# Mutating a minibinder against ribosomal protein bS20

The target is the bacterial small ribosomal subunit protein bS20.

Target sequence: MASSEEKRYQQSVKRHDRNQSVKSRLKTTIKKVIAATEAKDPAATETELRLAASELQKAGRKRILHPNTASRRVARLSRLVQKSKSAAVSA

Starting binder: SEEEEEEAYNIILNLRRARREFVERRRRGGGSRRDFRLARQRLEIAIMHFEIIKDFYEDDDEDNPARRQAIRELRRAREFLERLLEELRRRQ

Structure prediction before any mutation:
Amino acid sequence: MASSEEKRYQQSVKRHDRNQSVKSRLKTTIKKVIAATEAKDPAATETELRLAASELQKAGRKRILHPNTASRRVARLSRLVQKSKSAAVSA
Amino acid sequence: SEEEEEEAYNIILNLRRARREFVERRRRGGGSRRDFRLARQRLEIAIMHFEIIKDFYEDDDEDNPARRQAIRELRRAREFLERLLEELRRRQ
Repeated sequence: MASSEEKRYQQSVKRHDRNQSVKSRLKTTIKKVIAATEAKDPAATETELRLAASELQKAGRKRILHPNTASRRVARLSRLVQKSKSAAVSA
Repeated sequence: SEEEEEEAYNIILNLRRARREFVERRRRGGGSRRDFRLARQRLEIAIMHFEIIKDFYEDDDEDNPARRQAIRELRRAREFLERLLEELRRRQ
């Protein structure tokens, strides 16, 4: 039968892979917010911000990210969106 | 990876463009308050992009050589960013 150490190691590898997969999806989601601000598309920017904030808050609740890290990243994205709206008003 | 290097390179280009725009408006000796505000906002947005992307690289596996290269590019971008922030503060 497999040793306890071997089982523990394989479980830690599975958890690491799942967390990295979630972090990779978070990175993609956040990049969509950035891309929308660069495209100067306010409707897409608001939609992508809402989605990214939801995913970040979820990851914080599940402790995939520390909750303080999740909150900080939501705040940074919100500030980015607000600044890009102000810049987009100019001609 | 190549994607991480491209992201770092694009952040540096955006920061350099924002700085160049700001310096050029000042050199022409007549940028309006609106033009100065716009150049500052573009630089602040570029800074926020850098901070958001930097957070991802800090979470990555330390033993990846592509990660090491991306961190070097980010360090250079951060140093450049700090110089630009100092210049903006002095001009207020």

All structures and binding outcomes here are computed predictions, not measurements.

Variant 1. The binder is changed by R34→L/E44→D, both in its second helix. R34 grazes target S90 and A91, and E44 forms a salt bridge with target K83. What follows for predicted binding is impairment, so the start remains the running best. The complex cannot be placed reliably, leaving the cause uncertain.

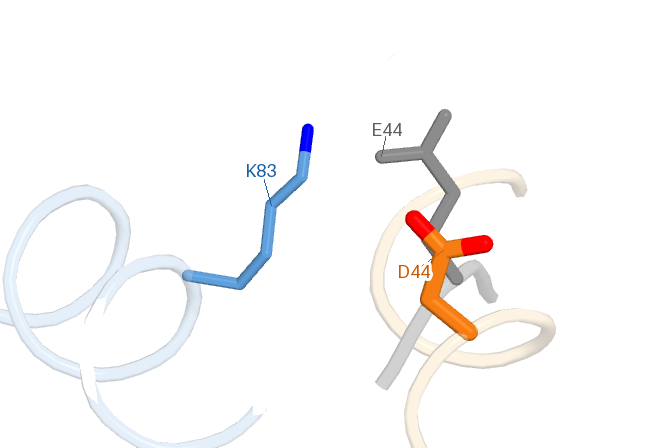
E44→D near target K83, overlaid on the earlier pose, with the old side chain gray, the new one orange and target residues blue. Here and below, any dashes link polar atoms that lie close in one sampled model; the text goes by what most predictions agree on, which may be fewer bonds.

Variant 2. L38→Q replaces a second-helix leucine that brushes target A87 and S90. I read the prediction as a non-event for binding, and the mutation is dropped. Glutamine only skims target S90 and A91, so probably little is at stake.

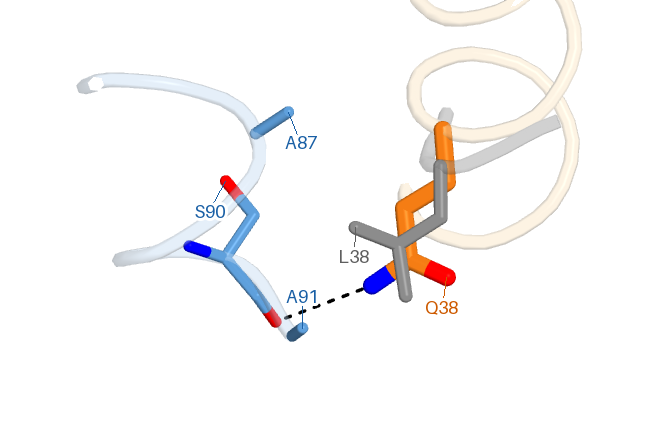
L38→Q beside target A87, S90 and A91.

Variant 3. I45→L/D59→S alters two second-helix residues, one resting against target K83 and the other pairing with target R73. In the model, the change appears neutral and is not kept. L45 just reaches target L80, S59 has no stable partner, and binder D55 loses its bridge to target R76. These contacts seem individually modest.

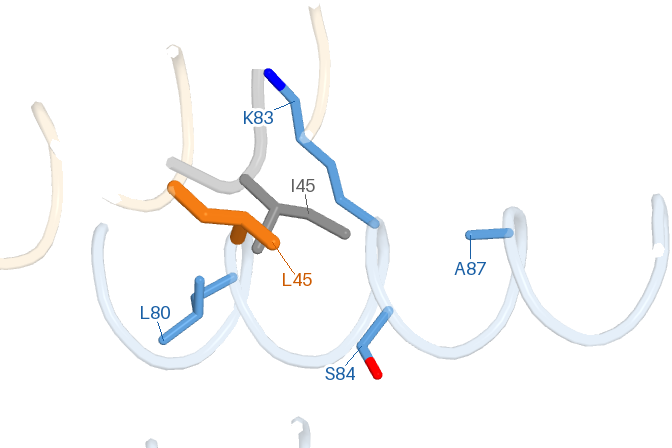
I45→L among target L80, K83, S84 and A87.

Variant 4. The second helix receives I45→V/E51→R/I53→N, where the old residues meet target K83, R76 (faintly) and I34, respectively. Predicted binding suffers, and the variant is discarded. No trustworthy pose emerges. Arginine facing arginine, or a polar amide facing isoleucine, could be responsible.

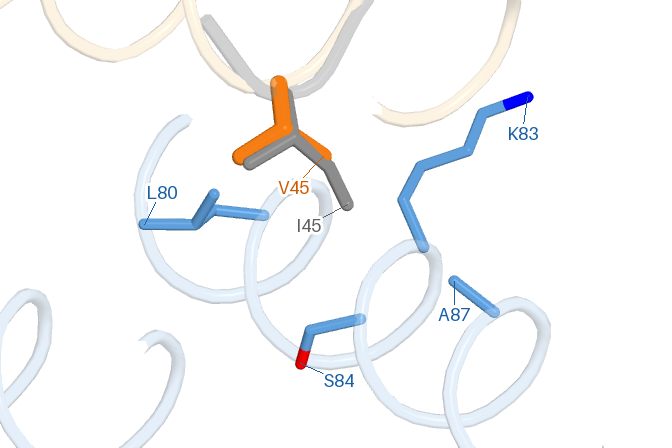
I45→V overlaid on the earlier pose, near target L80 and K83.

Variant 5. E4→Q/D55→N neutralizes two acids: first-helix E4 bridges to target K27, while second-helix D55 bridges to target R73 and R76. The way I see it, this is a predicted loss, and the start stands. The binder's placement is uncertain, but amides cannot replace salt bridges to this basic surface.

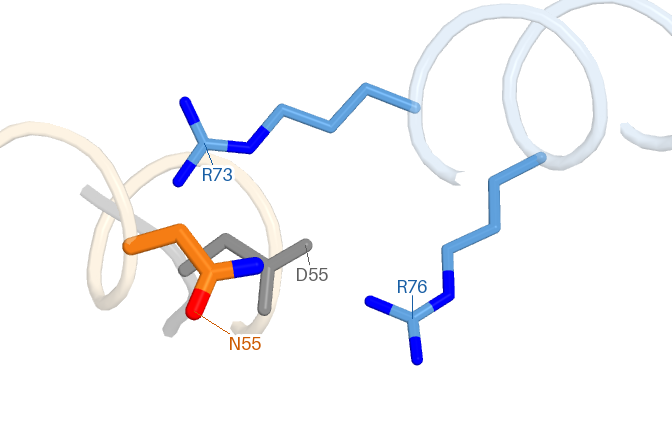
D55→N overlaid on the earlier pose, near target R73 and R76.

Variant 6. L38→F/D55→A changes the leucine near target S90 and the aspartate between target R73 and R76. The pair appears to compromise modeled binding and is set aside. Again the pose is unresolved. Two setbacks now share the loss of D55's charge, though neither isolates it.

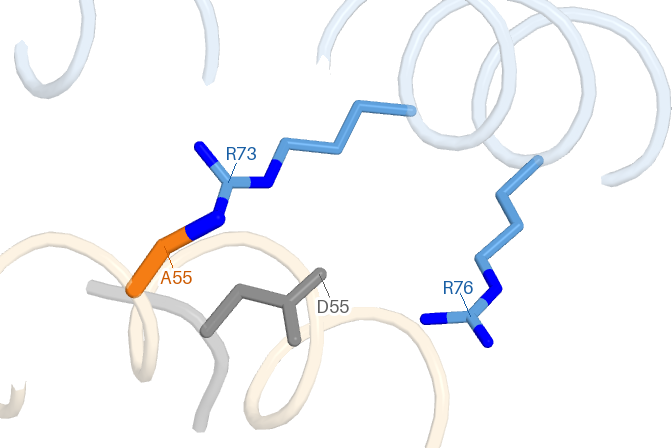
D55→A with target R73 and R76.

Variant 7. The binder is changed by H49→K, at a second-helix site lying against target I34, E38 and L80. What follows is predicted enhancement, giving a new running best. K49 keeps all three contacts and adds a salt bridge to E38. Lysine likely fits because its hydrocarbon stem covers the nonpolar residues while its charged tip reaches the acid.

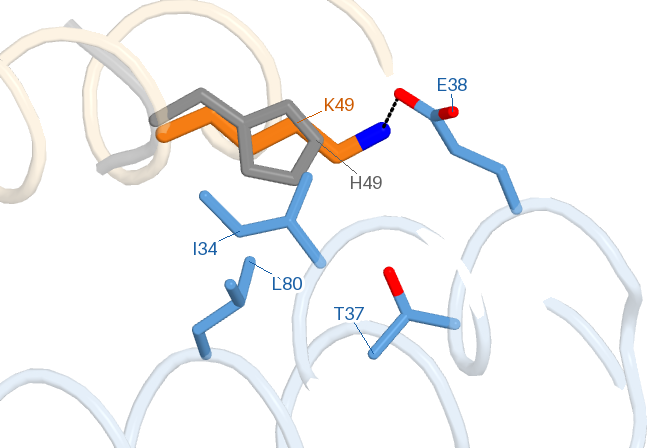
H49→K among target I34, T37, E38 and L80.

Variant 8. E44→P/I52→V replaces the partner of target K83 and a second-helix isoleucine nestled against target R76, L77 and L80. I take this as a large predicted loss, so it is not kept. P44 gives up the salt bridge, and V52 no longer reaches L80. Proline may also distort the helix, and either mutation could account for the drop.

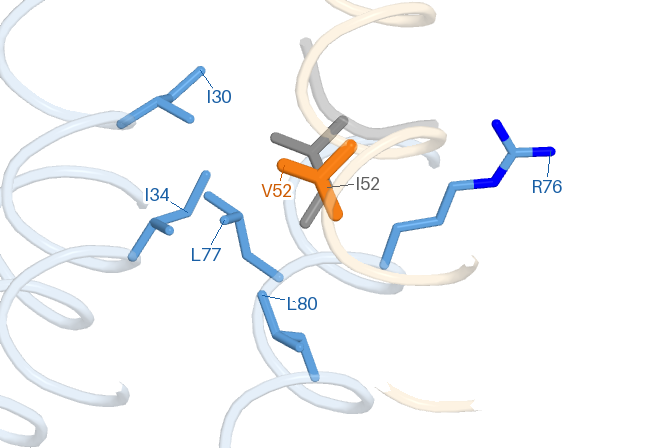
I52→V near target R76, L77 and L80.

Variant 9. E7→D/I52→W/F56→D alters first-helix E7, which bridges to target K31, along with I52 and second-helix F56, which leans on target K27 and I30. Modeled binding appears severely compromised, and the running best stays. Without a dependable pose, I can only suspect that tryptophan crowds its site or that aspartate spoils a nonpolar contact.

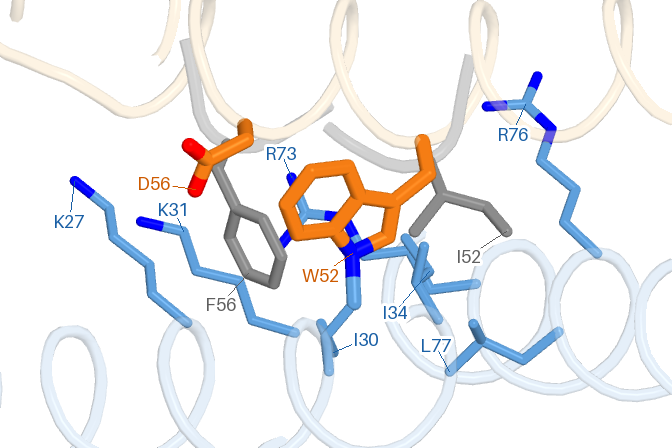
I52→W/F56→D near target K27, I30, R76 and L77.

Variant 10. The second helix takes R37→S/D55→E/D59→Q. R37 hydrogen-bonds to target S90, D55 now bridges to target R72, R73 and R76, and D59 pairs with R73. No net effect is predicted, and nothing carries forward. S37 loses its contact and Q59 makes only glancing ones, but E55 keeps all three bridges. Charge at 55 seems to matter more than exact length.

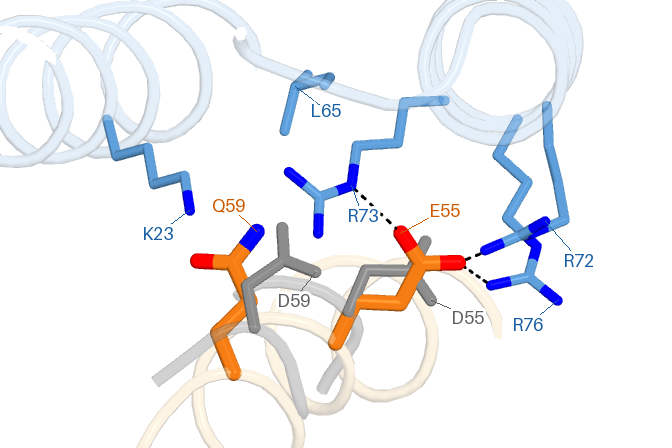
D55→E/D59→Q beside target R72, R73 and R76.

Variant 11. E7→S/F56→K/D59→Y removes the acids paired with target K31 and R73, plus the ring against target K27 and I30. To my eye, the prediction is a heavy loss, and the variant is dropped. The model settles on no clear arrangement. Shedding two acids and adding a lysine plausibly suits this positive surface poorly.

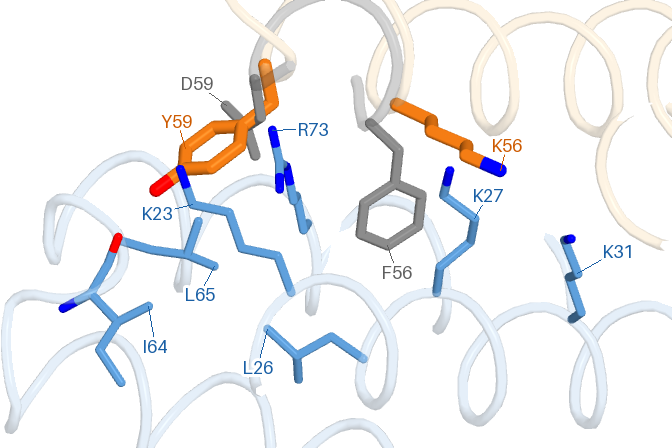
D59→Y/F56→K overlaid on the earlier pose, near target K27, L65 and R73.

Variant 12. F56→I/D59→N again changes the ring against target K27 and I30 and the acid paired with target R73. The pair appears to boost predicted binding and becomes the running best. I56 preserves both contacts, while N59 lightly touches target R72 and R73. Isoleucine may fit more comfortably, but the contacts do not explain the gain or assign it to either mutation.

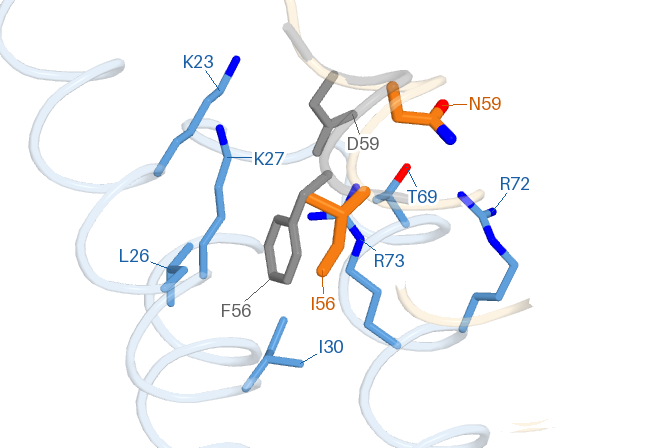
F56→I/D59→N near target K27, I30, R72 and R73.

Variant 13. The binder is changed by I45→V alone, trimming a side chain that rests on target K83. What follows is no net predicted effect, so I45 stays. Valine still meets K83, although binder E44 no longer packs against it. This suggests that the other mutations caused variant 4's setback.

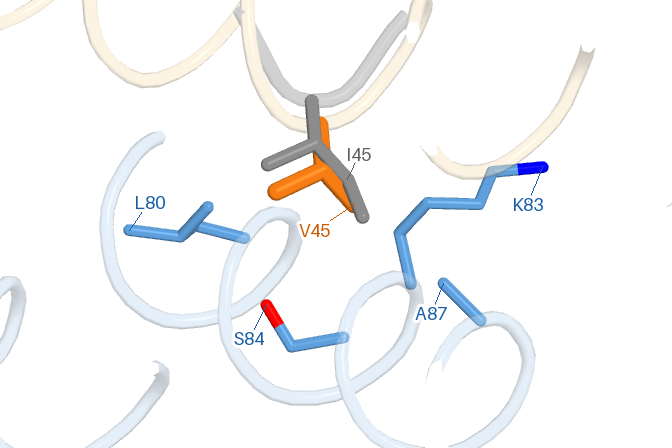
I45→V among target L80, K83, S84 and A87.

Variant 14. In L38→Q/M48→V/Q69→R, L38 now grazes target A91, second-helix M48 lies against target L80 and K83, and third-helix Q69 has no lasting target contact. I count this as a predicted gain, and it becomes the running best. Q38 hydrogen-bonds to the backbone of target S90, V48 keeps both contacts, and R69 stays uninvolved. The new bond may help, but L38→Q alone was neutral earlier, so credit remains shared.

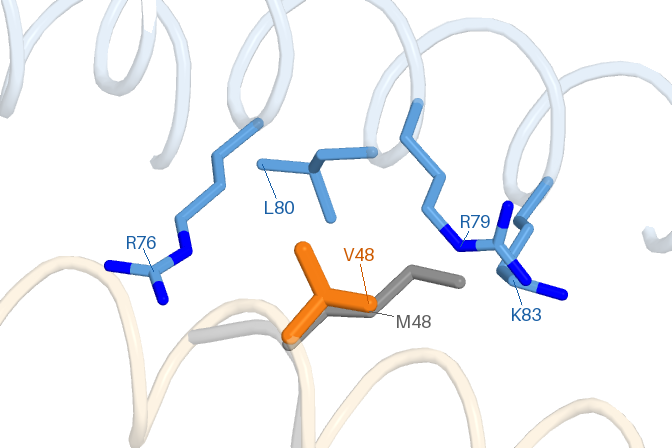
M48→V near target R76, R79, L80 and K83.

Variant 15. Q38→Y/E51→T replaces the hydrogen-bond partner of target S90 and a glutamate lying along target R76. Predicted binding appears sharply compromised, and both are discarded. Y38 loses the bond, T51 still touches R76, and binder K49 slips off target L80. Losing these contacts, along with a negative charge near R76, may explain the drop.

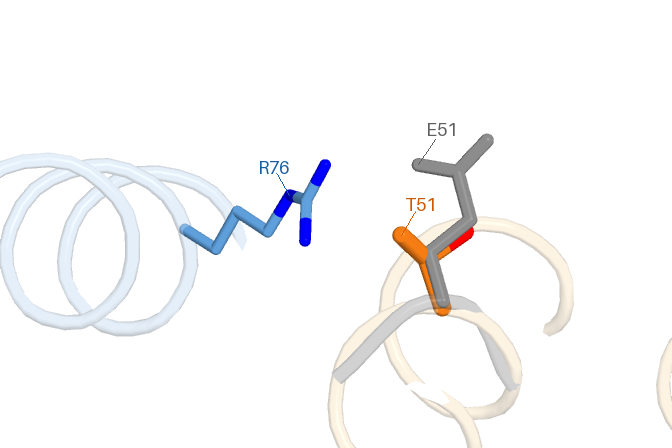
E51→T beside target R76.

Variant 16. The binder is changed by K49→Y/D60→A. K49 spans target I34, E38 and L80, while loop residue D60 has no steady partner. What follows is severe predicted impairment, and the running best holds. The binder adopts a different pose, with Y49 against target I30 and I34. The lost E38 bridge is a likely cause, though D60→A is not tested separately.

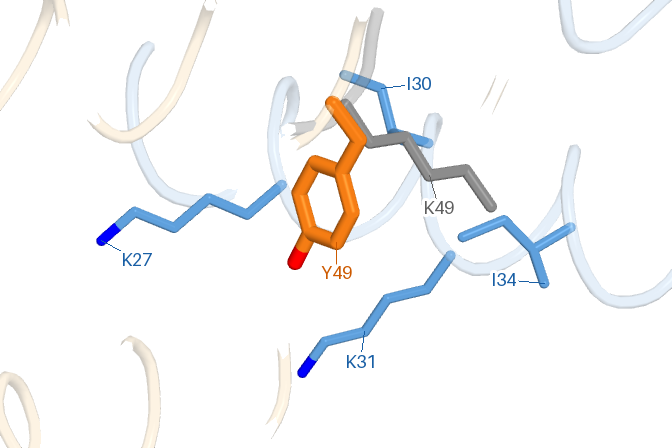
K49→Y near target I30 and I34, with the old binder overlaid on the new pose.

The overall best is variant 14, carrying L38→Q/M48→V/H49→K/F56→I/D59→N/Q69→R. Its modeled interface is confident, and it is predicted to bind far better than the start.

Final binder: SEEEEEEAYNIILNLRRARREFVERRRRGGGSRRDFRQARQRLEIAIVKFEIIKDIYENDDEDNPARRRAIRELRRAREFLERLLEELRRRQ

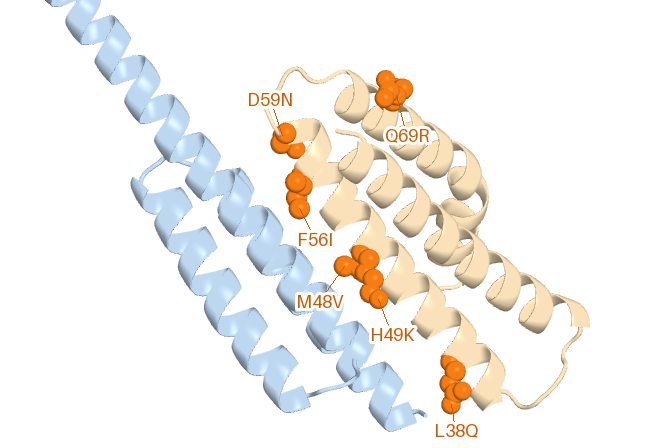
The final complex, with the target pale blue, the binder pale orange and mutated side chains as orange spheres.

The predictions favor a binder whose second helix lays aliphatic side chains across the target's nonpolar patch: V48 against L80 and K83, I52 against R76, L77 and L80, and I56 against K27 and I30. The clearest single preference is lysine at binder position 49, covering target I34 and L80 while pairing with E38.

Around this core, they favor acids facing the target's basic residues. Aspartate or glutamate at binder position 55 engages target R72, R73 and R76, while binder E4, E7 and E44 meet target K27, K31 and K83. Glutamine at 38 can hydrogen-bond to the backbone of target S90. Position 45 tolerates similar aliphatic residues, and 59 needs no charge.

The changes to avoid, all inferred from combined mutations, are neutralizing 55, charging 56, resizing 52, placing proline at 44, replacing the acid at 51, and putting aromatic rings at 38 or in place of K49.